# A Minibinder Against an ArsR/SmtB Family Transcription Factor

The target was an ArsR/SmtB family transcription factor from Williamsia, shown here as a sequence that may be one domain of the protein. Members of this family are typically DNA-binding repressors.

Target sequence: METSIPRDVLADFGAALSDPVRAEILLALRFGPSNPSELARRLSVTRQSVTKHLARLSQSGVVVVSSHSGQHQHALADPHFGRLLNDLADMMVAVRPPDTQV

The binder was a minibinder of 87 residues, built mainly from helices.

Starting binder sequence: SGLSEAEKAELRELFATARTFARANPHLSAEEALEIALGDGSVAMPAQLSESEIRQLIEESADPDTTEEEVEQLLAGSLAIVRKYHQ

The predicted pose of the binder on its target:
Amino acid sequence: METSIPRDVLADFGAALSDPVRAEILLALRFGPSNPSELARRLSVTRQSVTKHLARLSQSGVVVVSSHSGQHQHALADPHFGRLLNDLADMMVAVRPPDTQV
Amino acid sequence: SGLSEAEKAELRELFATARTFARANPHLSAEEALEIALGDGSVAMPAQLSESEIRQLIEESADPDTTEEEVEQLLAGSLAIVRKYHQ
């Protein structure tokens, strides 16, 4: 029986975010479920690239996949991830507000 | 069946992607994980691939944690997809 303690949970989440395309996918999913073709069009990347990144995000537990009538939809595993991403983005703007501090 | 090295590399990447989906989503069959890796109803694997060619590509795509069970599941799922296109 494997230990259930997620000692590297934060590191796994950071690794999931470290790729710019994966970060953009997560940001797009804040607005609801999507599919690889739609994400590829919106992000101007190949569908194959999106699919590989979605697999990585599923592996980290931040994205889930469901099937409906033979179509596959990808969504954030929990709406809390969307709020976390919003808070992170807001914090990074507040820490580095180049226009207002210089 | 005469696949280029580029086509073989794409299939190895397909199998690795499907394995990742299957590991992350235990409710999915290997066939479903392969369909996700292929994309939104894209054409399945080339119909000309033999069982032994598919197995070899799956094995070549393996990572250090890949099990024989995972290989057999991906092979069975691949053959099911190929059979759909031989109707």

The site on the target combined two surfaces. One was helical and largely polar, with Arg47, Gln48, Thr51, Lys52, Ala55, Ser58 and Gln59. The other came from strands and included Val65, His72 and His74. In the starting model, the binder's first helix lay against the helical surface: Glu13 formed a salt bridge with the target's Lys52, Thr17 touched Thr51, Thr20 met Ala55 and Gln59, and Phe21 spanned several residues. Binder residues Asn25 and Ile36 reached Val65 on the strands, and Ile36 also reached His72.

Everything reported here, structures and outcomes alike, was computed by modelling and not measured in an assay. Each design was made from the running best and compared with it.

1. The first design carried the mutation Thr17 to Tyr, in the middle of the binder's first helix. Thr17 had rested against the target's Thr51, a contact between two small side chains. The mutation was predicted to destabilize the complex by a large margin, and the starting design remained the running best. Tyr17 could not be placed with confidence against the target. A likely reason is size: the bulky aromatic ring may have been too large for a place that had held a threonine.

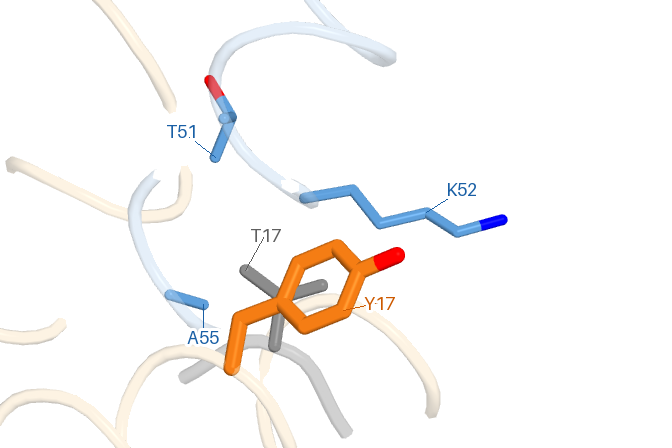
Close-up of Thr17 to Tyr, with the old side chain in gray, the new one in orange and target residues Thr51, Lys52 and Ala55 in blue. Here and below, any dashes link polar atoms that lie close in one sampled model; the description keeps to bonds found in a majority of the models.

2. The second design changed a binder loop, with the mutation Gly39 to His. Gly39 had made only marginal contact with the target's Arg47, while its neighbors did more: Leu38 hydrogen-bonded to Arg47 through its backbone, and Asp40 hydrogen-bonded to Ser37. Predicted affinity decreased, and the mutation was not kept. His39 still only grazed Arg47, and both neighboring hydrogen bonds were gone. Histidine is much larger than glycine, so the added bulk may have disturbed the loop.

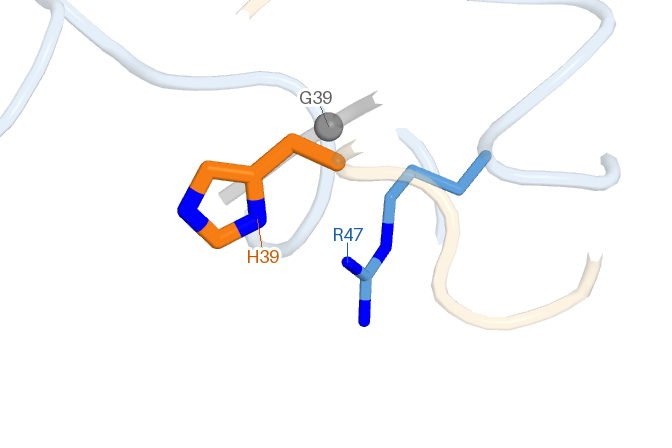
Close-up of Gly39 to His, with target residue Arg47.

3. Next came Leu38 to Asp, at the end of the binder's second helix. Leu38 had met the target through its backbone, in the hydrogen bond to Arg47; its side chain had no recorded contact. The design was expected to bind about as strongly as the running best, which stayed as it was. The backbone hydrogen bond was lost, and Asp38 made only slight contact with Arg47. Opposite charges attract, but the model showed no firm pairing here, which may be why the new acid brought no predicted gain.

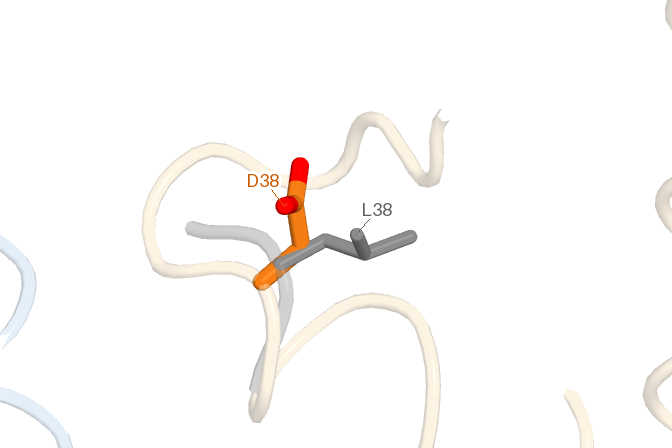
Close-up of Leu38 to Asp, where no target residue is close enough to be drawn.

4. In the fourth design, the mutation was Thr20 to Glu, on the first helix. Thr20 had sat against the target's Ala55 and Gln59, offering a compact side chain with both a methyl and a hydroxyl group. The result was expected to be a weaker binder, and Thr20 was retained. The model gave Glu20 no reliable position at the interface. Glutamate is longer and negatively charged, and that charge probably gained little beside small, nonpolar Ala55 and uncharged Gln59.

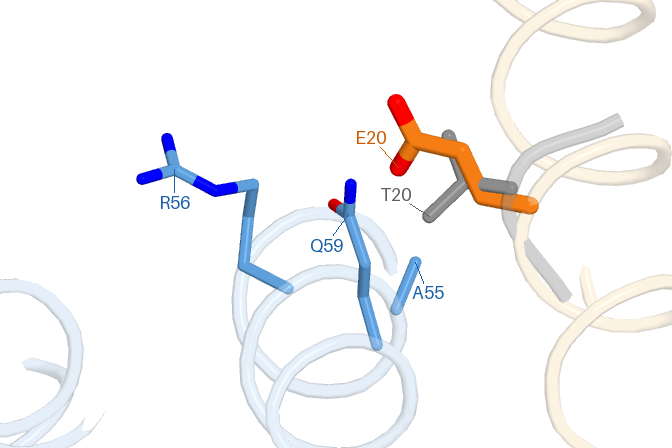
Close-up of Thr20 to Glu, with target residues Ala55, Arg56 and Gln59.

5. The fifth design replaced an aromatic residue on the first helix: Phe21 to Leu. Phe21 had the broadest reach of any binder residue, touching the target's Thr51, Leu54, Ala55, Ser58 and His74. Predicted affinity increased, and Leu21 was carried forward in a new running best. The direct contact shrank to Ala55 alone. Elsewhere, the side chain of Asn25 now hydrogen-bonded to the backbone of Val65, and the backbone of Ile36 to Arg47, while the hydrogen bonds of Leu38 and Asp40 disappeared. The smaller side chain may have let the binder settle into these new contacts. Since the two lost bonds were the same ones missing from the Gly39 to His design, their loss alone does not account for that earlier result.

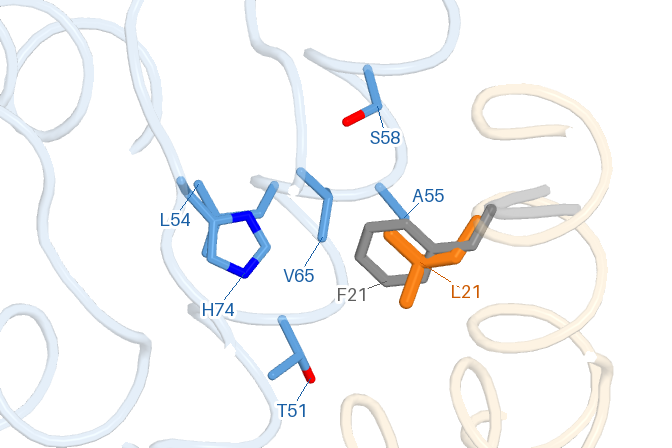
Close-up of Phe21 to Leu, with target residues Thr51, Leu54, Ala55, Ser58, Val65 and His74.

6. The sixth design carried Ser52 to Asp, on the binder's fourth helix. Ser52 had no lasting contact with the target. Predicted affinity was essentially unchanged, so the running best kept its serine. Asp52 made no lasting contact either. Away from the interface, even a new negative charge appeared to matter little.

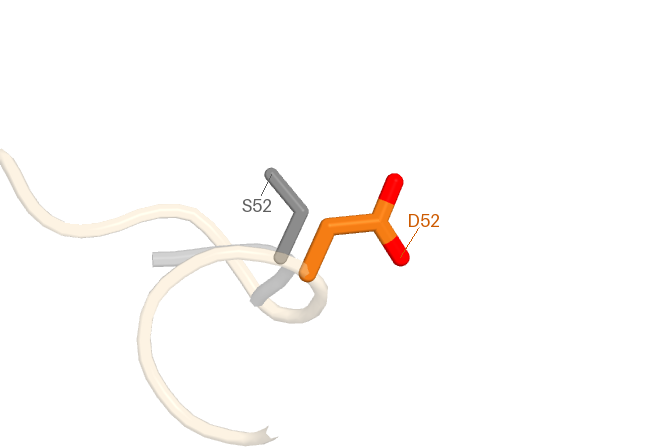
Close-up of Ser52 to Asp, where no target residue is close enough to be drawn.

7. Position 20 was then revisited with Thr20 to Ala. As before, the threonine lay against the target's Ala55 and Gln59. The complex was predicted to be strongly destabilized, and Thr20 stayed. Like the glutamate before it, Ala20 had no dependable placement against the target. Alanine is smaller and lacks the hydroxyl group, so it probably offered too little to hold on with. Together, the two designs suggest that this place suits a side chain of intermediate size with some polarity and no charge.

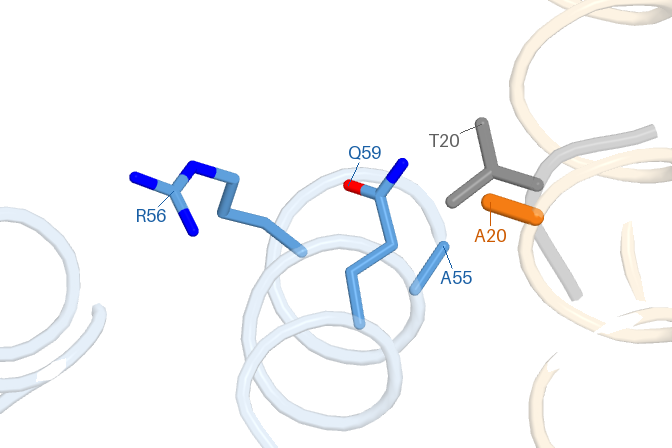
Close-up of Thr20 to Ala, with target residues Ala55, Arg56 and Gln59.

8. On the second helix, the mutation was Ile36 to His. In the running best, Ile36 lay against the target's His72 and hydrogen-bonded to Arg47 through its backbone. With histidine, the design was expected to be a much weaker binder, and the mutation was dropped. His36 could not be positioned confidently, and neither former contact was recorded for it. Replacing a greasy side chain with a more polar ring probably cost nonpolar contact.

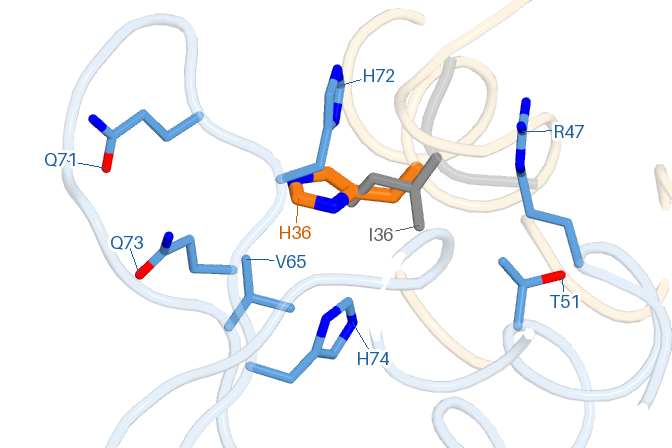
Close-up of Ile36 to His, with target residues Arg47, Thr51, Val65, Gln71, His72, Gln73 and His74.

9. The ninth design introduced Leu14 to Gln, on the first helix. Leu14 had rested on the target's Gln48, placing a nonpolar side chain against a polar one. This time the complex was predicted to be stabilized, and Gln14 joined Leu21 in the running best. The contact with Gln48 became lighter, so more contact cannot be the explanation. A polar side chain may simply be more at ease beside this polar part of the target.

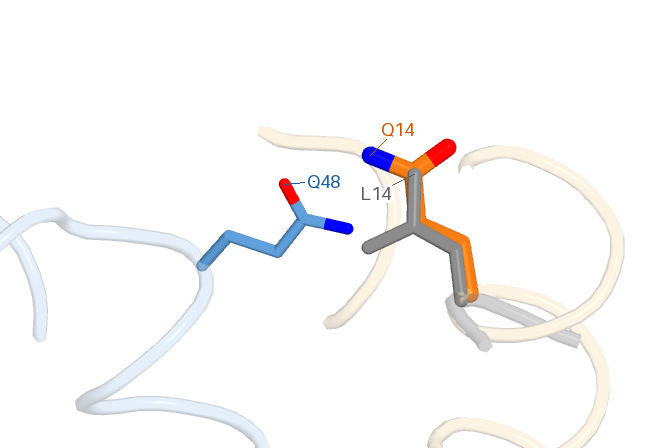
Close-up of Leu14 to Gln, with target residue Gln48.

10. The tenth design shortened an acidic side chain on the second helix, with Glu32 to Asp. Glu32 had hydrogen-bonded to the target's Ser67 and lain against His72. No clear change in affinity was predicted, and the running best kept Glu32. Asp32 still touched His72 but lost the hydrogen bond to Ser67, plausibly because it is shorter. That bond therefore seemed to add little to the predicted outcome.

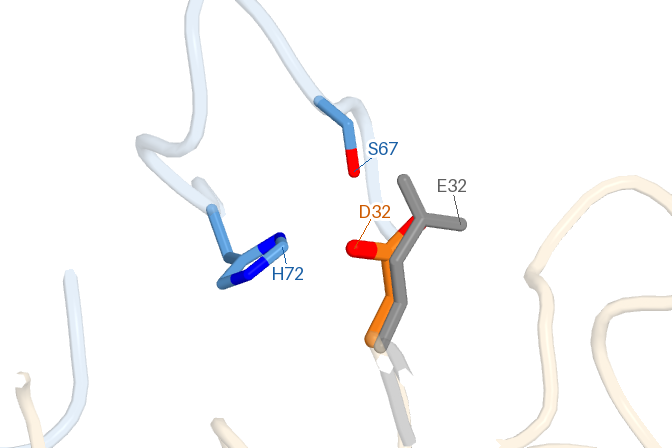
Close-up of Glu32 to Asp, with target residues Ser67 and His72.

11. A gentler change at position 36 followed: Ile36 to Val. The isoleucine still contacted His72 and hydrogen-bonded to Arg47 through its backbone. The valine version was expected to be a weaker binder, and Ile36 was kept. Val36 preserved both contacts, so they do not explain the decline. Valine is one carbon smaller, and the loss of a little nonpolar surface may have contributed.

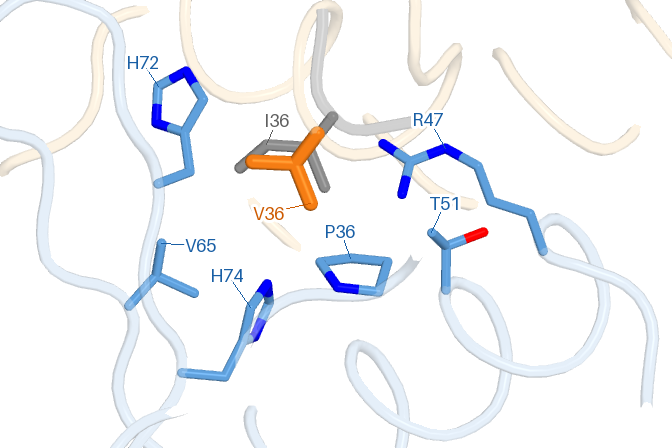
Close-up of Ile36 to Val, with target residues Pro36, Arg47, Thr51, Val65, His72 and His74.

12. Near the start of the first helix, the mutation was Glu10 to Asp. Glu10 had touched the target's Gln48. The design was expected to be a stronger binder, and Asp10 was carried forward alongside Gln14 and Leu21. Asp10 made the same recorded contact with Gln48, so the contacts leave the gain unexplained. The charge was unchanged; only the side chain's length differed.

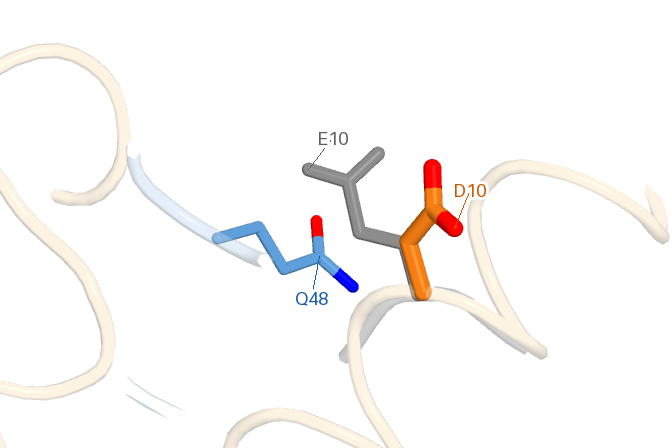
Close-up of Glu10 to Asp, with target residue Gln48.

13. The thirteenth design carried Asn25 to Arg, in the loop after the first helix. Asn25 had lain against the target's Val65, and its side chain had hydrogen-bonded to that residue's backbone. Predicted affinity decreased sharply, and Asn25 remained. Arg25 touched both Val64 and Val65, but the hydrogen bond was gone, as was a similar one from the side chain of His27. Glu13 gained contact with Gln48. A long, charged side chain among valines probably paid a price that the extra contact did not repay.

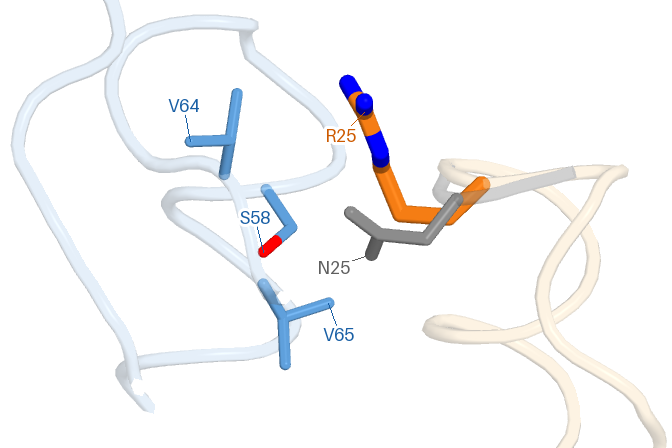
Close-up of Asn25 to Arg, with target residues Ser58, Val64 and Val65.

14. In the same loop, the next mutation was His27 to Ile. The side chain of His27 had hydrogen-bonded to the backbone of the target's Val65. The change was predicted to destabilize the complex, and His27 was retained. Ile27 only brushed Val65 and Ser66. Isoleucine's side chain cannot form hydrogen bonds, and losing that interaction is a likely part of the cause.

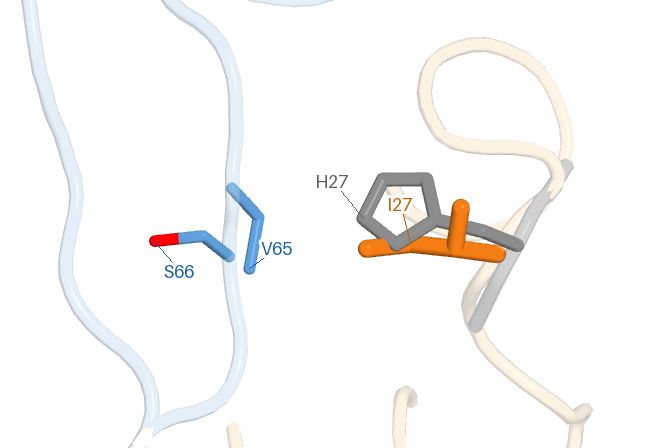
Close-up of His27 to Ile, with target residues Val65 and Ser66.

15. One residue further on, the design carried Leu28 to Val. Leu28 had rested against the target's Val65. Its predicted binding was on a par with the running best, which was left unaltered. Val28 kept the contact with Val65, and Glu13 gained one with Lys52. Both side chains are nonpolar, which probably explains why the exchange was tolerated.

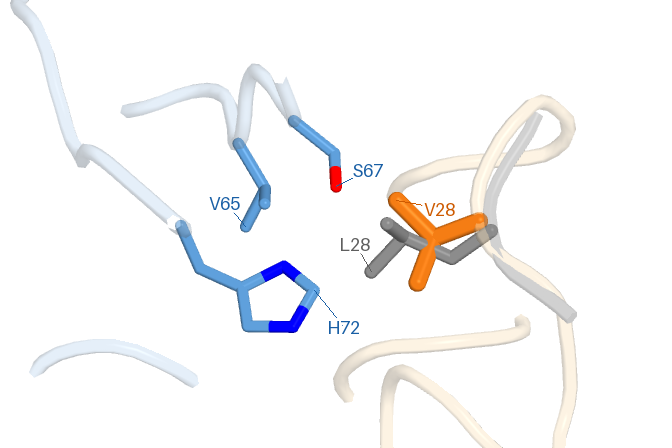
Close-up of Leu28 to Val, with target residues Val65, Ser67 and His72.

16. The sixteenth design returned to the second helix with Ile36 to Met. Ile36 had kept its contact with the target's His72 and its backbone hydrogen bond to Arg47. A much weaker binder was expected, and the mutation was rejected. Met36 retained both interactions and added contact with Val65, while Gln14 lost its contact with Gln48. Methionine is nonpolar and similar in size to isoleucine, so neither property explains the drop; its more flexible, unbranched chain may have suited the site less well.

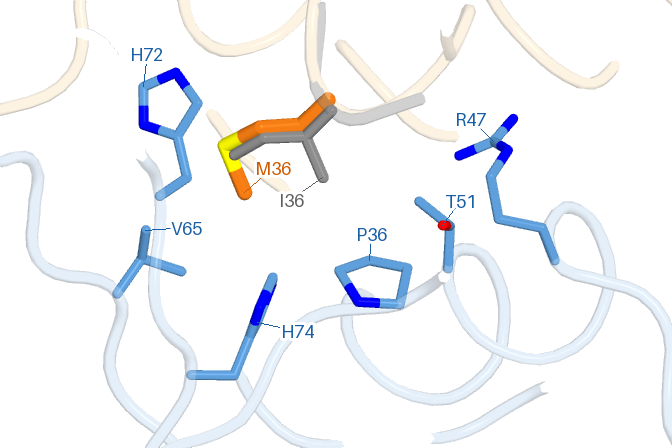
Close-up of Ile36 to Met, with target residues Pro36, Arg47, Thr51, Val65, His72 and His74.

The overall best was therefore the design carrying Glu10 to Asp, Leu14 to Gln and Phe21 to Leu. It was predicted to bind far more strongly than the starting design, and its modelled interface was confident.

Final binder sequence: SGLSEAEKADLREQFATARTLARANPHLSAEEALEIALGDGSVAMPAQLSESEIRQLIEESADPDTTEEEVEQLLAGSLAIVRKYHQ

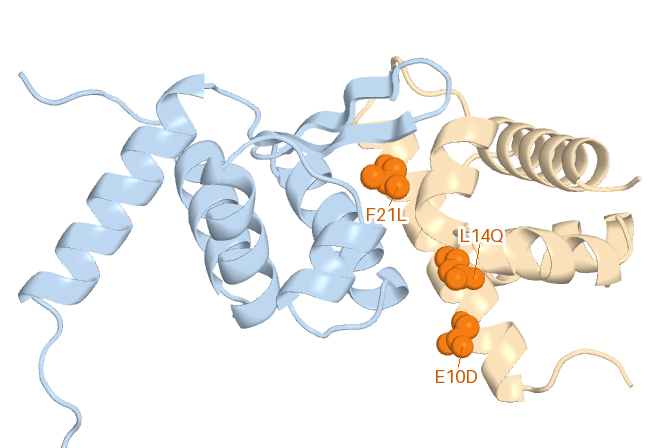
The whole final complex, with the target in pale blue, the binder in pale orange and the side chains that differ from the start as orange spheres.

What this target wants from a binder, as far as the predictions go, is a polar, closely fitted first helix followed by a loop and second helix that meet the strands. Near the target's Gln48, they favored Asp at binder position 10 and Gln at position 14 over the original Glu and Leu. Further along, they favored Thr at positions 17 and 20, facing Thr51 and the Ala55–Gln59 surface. Tyr was too much at 17, and neither Glu nor Ala served at 20. At position 21, Leu was favored over the larger Phe, despite touching fewer target residues.

Around Val65, the predictions favored side chains at positions 25 and 27 that can hydrogen-bond to the target's backbone: Asn and His. Arg at 25 and Ile at 27 are best avoided. Position 28 appeared to need only a nonpolar residue, with Leu and Val nearly equal. Position 36, beside His72, was the most exacting of those examined repeatedly: Ile was favored over His, Val and Met, even where the recorded contacts survived. Position 32 accepted either acid, positions 38 and 52 tolerated change, and Gly was favored over His at position 39.

The broader lesson is that counting contacts is a poor guide here. Phe21 gave up several and the prediction improved; Arg25 and Met36 each touched an additional valine and the prediction worsened. The predictions favor side chains matched in size and polarity to their immediate surroundings, though whether any of these designs truly binds remains unknown.